The binder covered a surface of a flowering-plant ribosomal protein, the L18e/L15P domain-containing protein from Mesangiospermae, where a strand ran into a long loop beside a helix. Hydrophobic and aromatic side chains formed a patch there, bordered by arginines and lysines. All structures and binding effects described here were computed, and none was measured.

Target sequence: MSRCSDGDSKLNLEMVIPPPVRPPKLSNFLKPYVLRMHFTNKYVSAQVIHSPTATVASSATSQEKALRSSIGCTRDVAAASKIGKILGERLLLKDIPAVTVFLKREQRYHGKVKAVIDSLRESGVKLL

Starting binder sequence: PHMDPEAVMAIILNRIFELPDEDEEDAWDYMAQYRDEAERMSEAEARAFYAERIEEFRRLRRNQ

Backbone model:
């Protein structure tokens, strides 16, 4: 009869402690709207996120059926320009006059990224 | 104090907007290399840093 019981196979392992909860950054409340852009081989997509709630405040994508007739190629620089303009108009209709820009490490202020940002500015949305 | 990445981005882009359109992409390449350093600065320090960087970029463009 074994008395050396479950001590050696005990499930009392020190598990990875969950990451500490960080307090929300003050900037999330002062500058809550963040532009993010996604580009695929087929489509251009841009969205503005309300950071405090992690919800999409507005978006535009070249995949939208309503935009299909006005966008010839759905992935080129011209599509990116149109998406930036459309997103800007949608933001202003929702009384969101300013956004901050989040660029992924691989995104440069070039080409399609530049086209979205420039068109958004031209529609009247400020960059914070 | 630390700057949010988005705040650093705004400082960079607003400086780039002062340049002729044809220089904007090259200016991004020059300015963006310092963004990790700028995130560790105060806002006043980062603004001064990029004011110096945009003037250095202008000098480099004049010299080809």
């Amino acid at each position: 009869m074994s008395r050396c019981s479950d001590g050696d196979s005990k499930l009392n392992l020190e598990m990875v402690i969950p990451p500490p909860v960080r307090p929300p950054k003050l900037s999330n409340f002062l500058k809550p709207y963040v532009l993010r852009m996604h580009f695929t081989n087929k489509y251009v997509s841009a969205q503005v996120i309300h950071s405090p709630t992690a919800t999409v405040a507005s978006s535009a994508t070249s995949q939208e059926k309503a935009l299909r007739s006005s966008i010839g190629c759905t992935r080129d620089v011209a599509a990116a320009s149109k998406i930036g303009k459309i997103l800007g108009e949608r933001l202003l209709l929702k009384d969101i006059p300013a956004v901050t820009v989040f660029l992924k490490r691989e995104q440069r202020y070039h080409g399609k990224v530049k086209a979205v940002i420039d068109s958004l500015r031209e529609s009247g949305v400020k960059l914070l | 104090p630390h700057m949010d990445p988005e705040a650093v981005m705004a400082i960079i882009l607003n400086r780039i907007f002062e340049l002729p359109d044809e220089d904007e992409e090259d200016a991004w390449d020059y300015m963006a290399q310092y963004r990790d350093e700028a995130e560790r600065m105060s806002e006043a320090e980062a603004r001064a840093f990029y004011a110096e960087r945009i003037e250095e970029f202008r000098r480099l463009r004049r010299n080809q």

The 64-residue binder used two helices. The first laid M9, L13, I16 and F17 against the patch around target L103 and Y109, while the second contributed W28 and several acidic residues. Each trial made replacements in the template, the best design up to that point. Replaced positions are always the binder's, and residues numbered 100 or above are always the target's.

## Trial 1: positions 9 and 13

Replacing M with I at position 9 and L with M at position 13 gave a poorer predicted binder. In the template, M9 rested on target L103 and L13 on Y109. The variant could not be placed reliably, so its contacts offered no explanation, and neither replacement could be blamed alone.

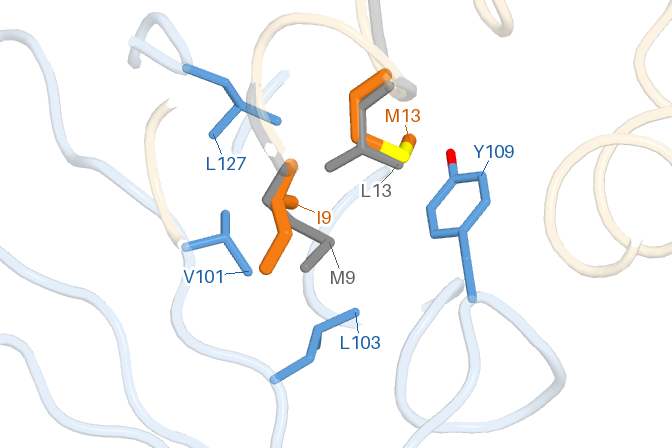
M to I at position 9 and L to M at position 13, overlaid on the template's pose, with old side chains gray, new ones orange, and target V101, L103, Y109 and L127 blue. Here and below, any dashes link polar atoms that lie close in one sampled model; the text counts only contacts that most of the models share.

## Trial 2: position 29

D to T at position 29 made a poorer predicted binder. The aspartate, on the second helix, had formed a salt bridge with target R108 and a hydrogen bond to H110. No dependable pose emerged, but neutral threonine could not have preserved the charge pair, a plausible cause.

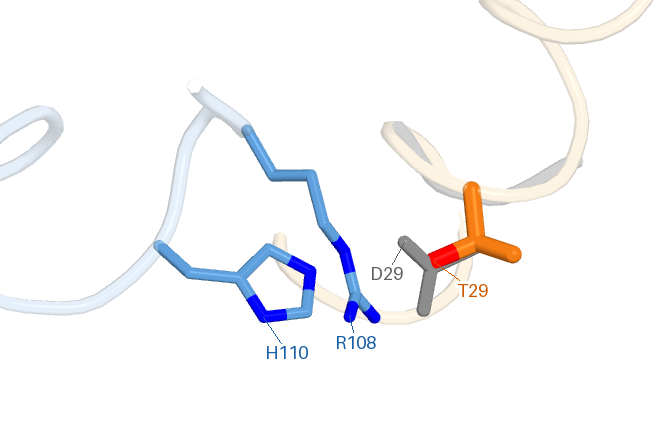
D to T at position 29, overlaid on the template's pose beside target R108 and H110.

## Trial 3: position 17

With F to N at position 17, the design was a poorer predicted binder. The ring had lain against target Y109, R121 and L127. The variant's placement was uncertain, though a small polar amide would probably cover that surface less well.

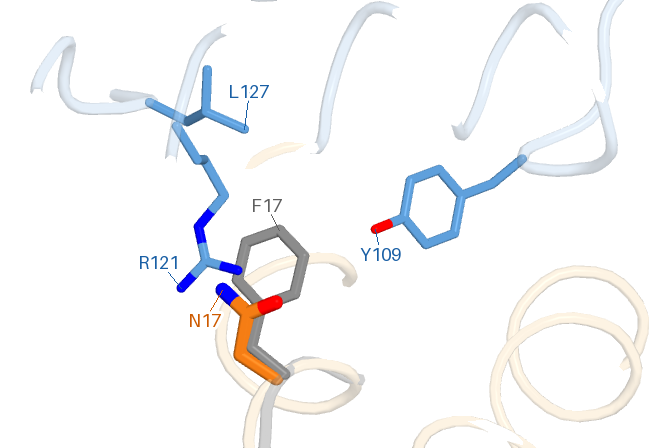
F to N at position 17, superimposed on the template near target Y109, R121 and L127.

## Trial 4: positions 9 and 25

M to L at position 9, with E to D at position 25, yielded a poorer predicted binder. M9 had touched target L103, while E25 lay against H110 and K114 and hydrogen-bonded to H110 through its backbone. Both replacements shortened the side chain's reach, which may have mattered, but no trustworthy pose was available to show it.

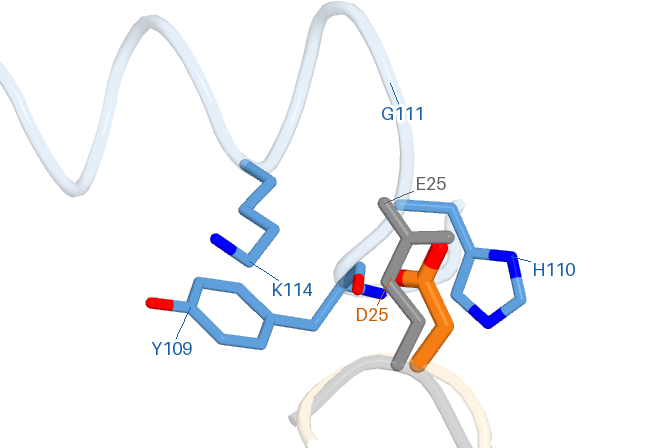
E to D at position 25, overlaid on the template near target Y109, H110, G111 and K114.

## Trial 5: positions 17 and 36

Combining F to L at position 17 with D to L at position 36 produced a poorer predicted binder. The pair removed both the ring beside target Y109 and the acid that paired with R105. Either loss could have been responsible, and the modelled complex was too uncertain to interpret.

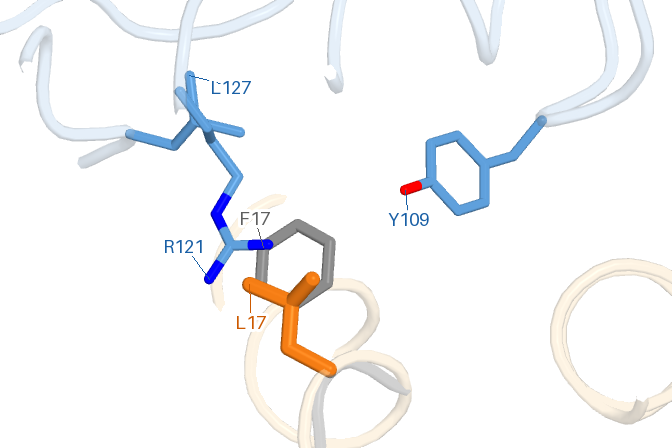
F to L at position 17, set on the template's pose with target Y109, R121 and L127.

## Trial 6: positions 7 and 25

A to D at position 7 and E to N at position 25 together gave a poorer predicted binder. A7 had made no consistent target contact, whereas E25 sat against H110 and K114. That cast some suspicion on position 25, although the variant had no reliable pose and aspartate might also have weakened the first helix.

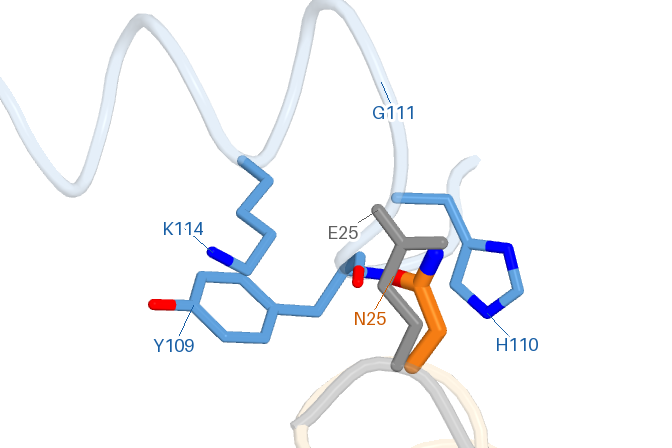
E to N at position 25, superimposed on the template near target Y109, H110, G111 and K114.

## Trial 7: position 24

E to Q at position 24 made a much better predicted binder, which became the template. The glutamate, on the second helix, had paired with target K114 but also sat near the negative D118. Glutamine only grazed Y109, and neighbouring binder residue E25 gained a hydrogen bond to H110. Relief of repulsion apparently outweighed the lost salt bridge.

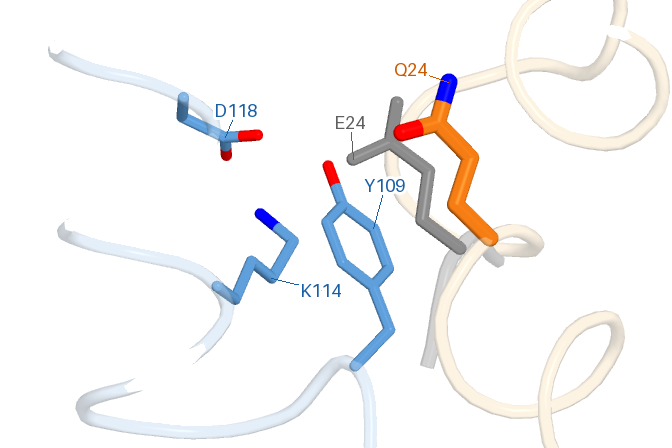
E to Q at position 24, with target Y109, K114 and D118.

## Trial 8: positions 4 and 9

D to T at position 4, with M to Q at position 9, gave a better predicted binder, and both were carried forward. In a binder loop, D4 had touched target K25 and hydrogen-bonded to target S27; threonine kept no steady contact. Q9 retained methionine's packing against L103 and added a hydrogen bond to its backbone, while binder R35 came to rest on R105. The new bond was a plausible benefit, but the replacements were not tested separately.

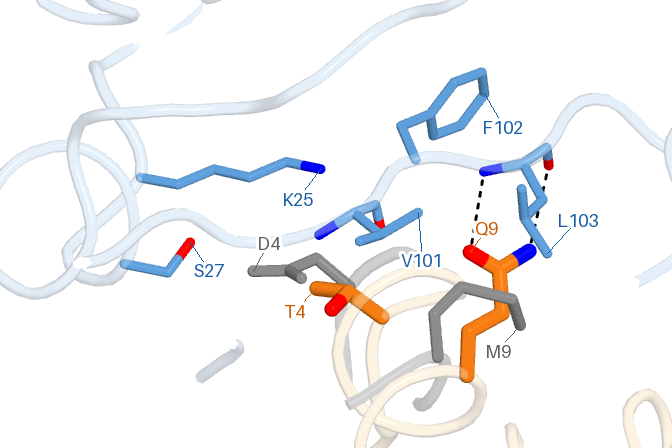
D to T at position 4 and M to Q at position 9, with target K25, S27, V101, F102 and L103.

## Trial 9: positions 9 and 25

Q to R at position 9 plus E to M at position 25 produced a much poorer predicted binder. Q9 had bonded to the backbone of target L103, and E25 had met H110 and K114. The variant could not be positioned with confidence. Both replacements made the binder more positive, which probably suited this basic surface badly.

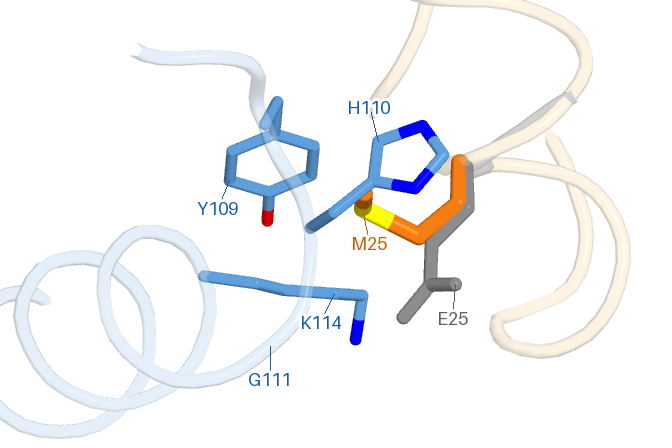
E to M at position 25, overlaid on the template near target Y109, H110, G111 and K114.

## Trial 10: position 10

A to L at position 10 gave a comparable predicted binder, so the template stayed. Alanine had only brushed target L128, whereas leucine reached both L127 and L128. Binder Q24 also met K114, and E25 bonded to the backbone of G111. These added contacts brought no evident advantage.

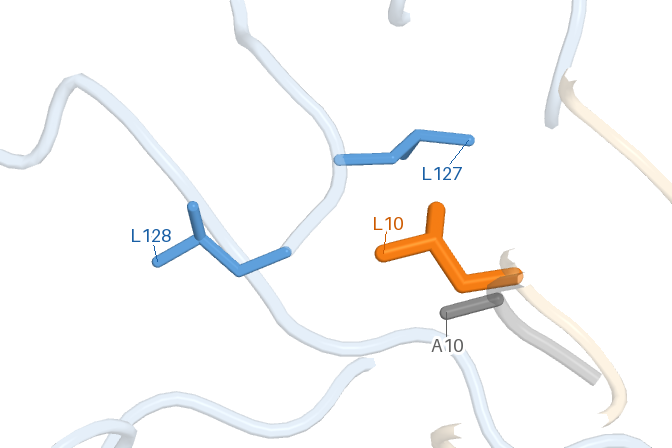
A to L at position 10, with target L127 and L128.

## Trial 11: position 17

F to D at position 17 made a far poorer predicted binder. Aspartate formed a salt bridge with target R121 but gave up the ring's contacts with Y109 and L127. The binder shifted, bringing its L13 to R121 and L127 and its A10 to L128. A charge pair seemed a poor substitute for broad nonpolar packing, consistent with the asparagine result.

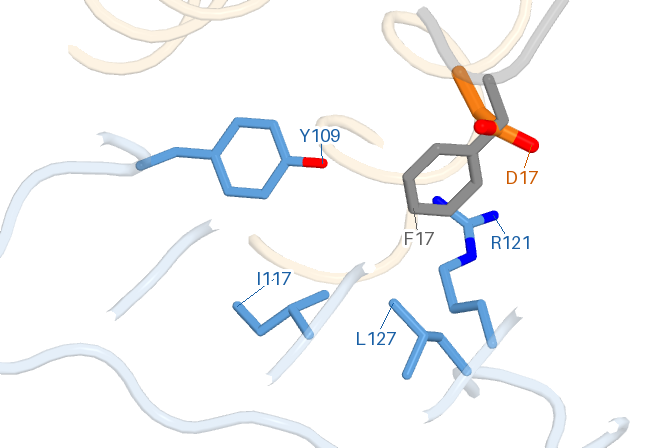
F to D at position 17, with target Y109, I117, R121 and L127.

## Trial 12: position 13

After L to Y at position 13, the design was a much poorer predicted binder. Leucine had contacted target V101 and Y109; tyrosine kept V101 but exchanged Y109 for L103. The pose moved, and binder P5 and Q9 met F102. The ring's bulk or its polar hydroxyl may have been hard to accommodate.

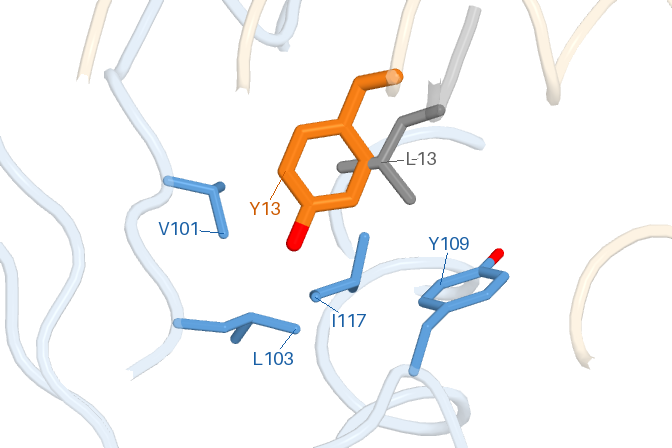
L to Y at position 13, with target V101, L103, Y109 and I117.

## Trial 13: positions 13 and 17

L to V at position 13 and F to S at position 17 yielded a far poorer predicted binder. Between them, the original residues had covered target V101, Y109, R121 and L127. No credible pose was obtained, but shrinking both presumably stripped away much of the first helix's hydrophobic face.

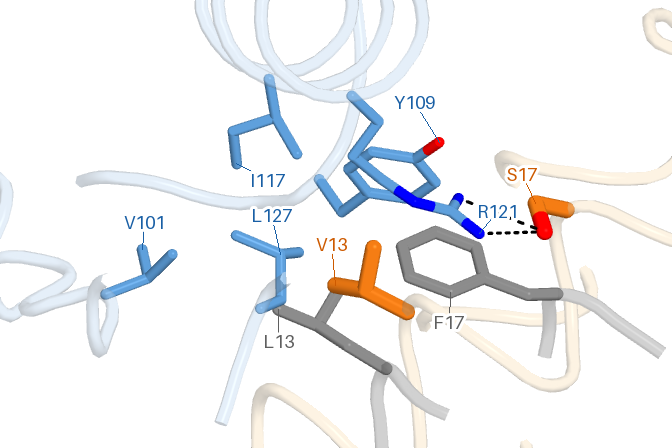
L to V at position 13 and F to S at position 17, with target V101, Y109, I117, R121 and L127.

## Trial 14: position 25

E to W at position 25 gave a much poorer predicted binder. Glutamate had fitted against target H110 and K114, and tryptophan's contacts could not be established. This single replacement suggested that the site preferred a flexible acid to a bulky ring, in keeping with the paired trials that introduced D, N or M there.

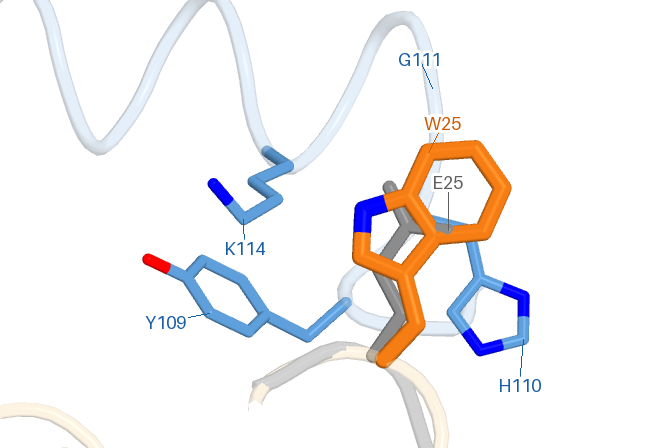
E to W at position 25, with target Y109, H110, G111 and K114.

## Trial 15: position 35

R to Y at position 35 resulted in a far poorer predicted binder. The arginine had lain against target R105 despite their like charges. Tyrosine made no lasting contact, and binder D36 lost its salt bridge with R105. New contacts from Q24 to K114 and E25 to G111 evidently did not compensate, so removing an apparent repulsion may have cost a useful neighbouring interaction.

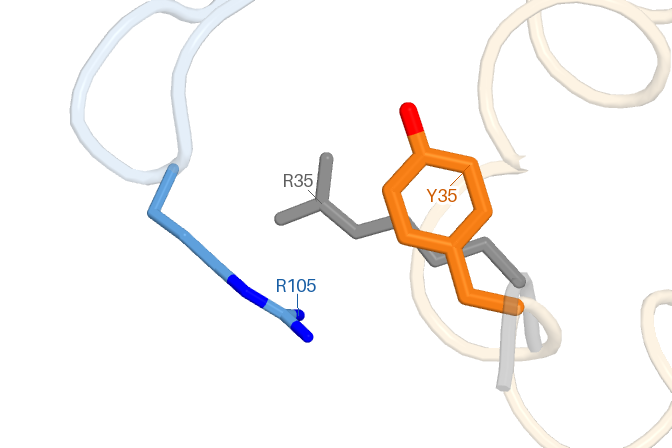
R to Y at position 35, with target R105.

## Trial 16: position 13

L to F at position 13 made a better predicted binder and was adopted into the template. Phenylalanine kept leucine's contacts with target V101 and Y109 and added L103 and I117. As the pose shifted, binder P5 and Q9 met F102, and binder E6 traded contact with T100 for a salt bridge with target R36. Since this ring fitted, tyrosine's difficulty had probably been its hydroxyl.

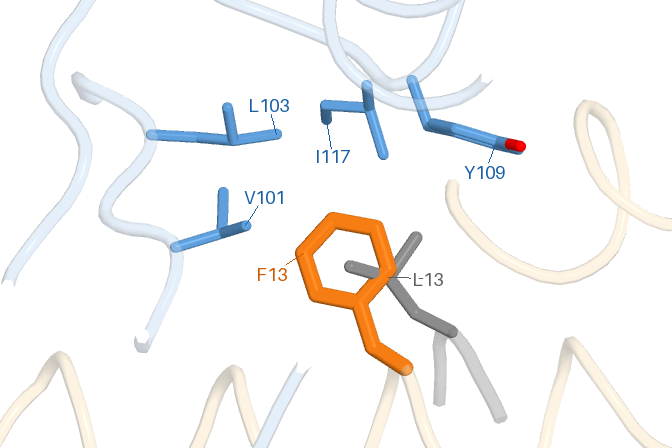
L to F at position 13, with target V101, L103, Y109 and I117.

## Trial 17: position 24

Q to R at position 24 gave an about equally good predicted binder and was not kept. Both side chains leaned on target Y109, although arginine also approached the positive R121. Their similar performance suggested that avoiding a negative charge mattered most here.

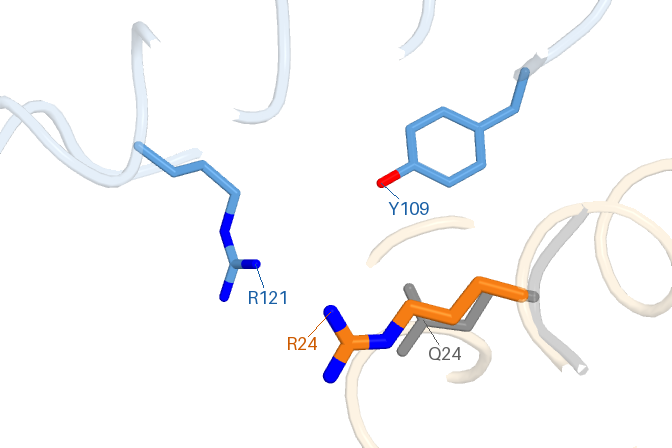
Q to R at position 24, with target Y109 and R121.

## Trial 18: position 5

P to D at position 5 produced a much poorer predicted binder. Aspartate kept proline's contact with target F102 and added a salt bridge with R105, while binder E6 reached target V34. However, Q9 lost its packing against F102. The contacts did not readily explain so large a decline; proline's rigid, nonpolar ring may have helped seat the start of the helix.

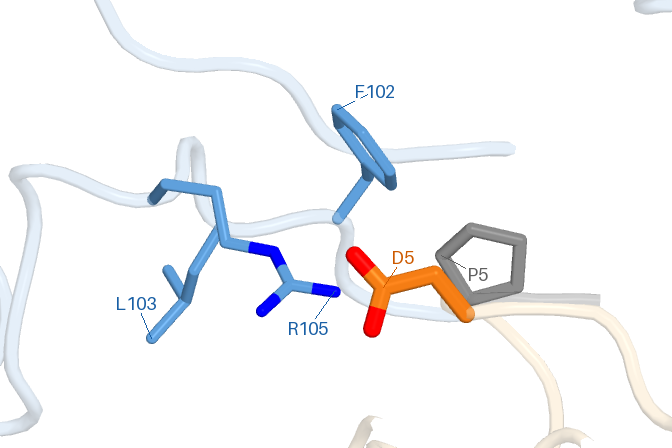
P to D at position 5, with target F102, L103 and R105.

## The resulting design

The best design carried D to T at position 4, M to Q at position 9, L to F at position 13 and E to Q at position 24. It was a much better predicted binder than the start, with a confidently modelled interface.

Final binder sequence: PHMTPEAVQAIIFNRIFELPDEDQEDAWDYMAQYRDEAERMSEAEARAFYAERIEEFRRLRRNQ

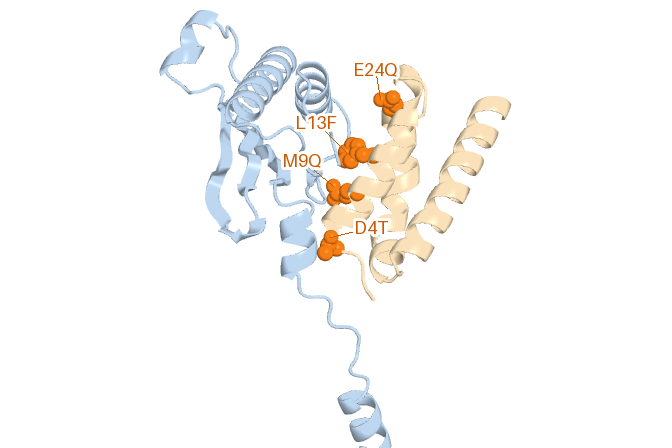
The whole final complex, with the target pale blue, the binder pale orange, and side chains that differ from the start as orange spheres.

On the binder's first helix, the predictions favored phenylalanines at positions 13 and 17, covering the hydrophobic patch around target Y109. Proline at position 5 lay against F102, and glutamine at position 9 bonded to the backbone of L103, though its benefit was never isolated. Binder I16 and W28 also packed against Y109 but were not varied.

On the second helix, the predictions favored acids facing the target's basic rim: E25 by H110 and K114, and D29 by R108. Binder D36 and E39 paired with R105, although neither was tested alone, and arginine was preferred to tyrosine at position 35. Position 24 accepted glutamine or arginine.

The predictions argued against an acid at position 5 or 24, tyrosine at 13, small polar residues at 17, a bulky ring at 25 and loss of the charge at 29. An extra salt bridge was no guarantee of better predicted binding when it came with lost packing or a like charge nearby.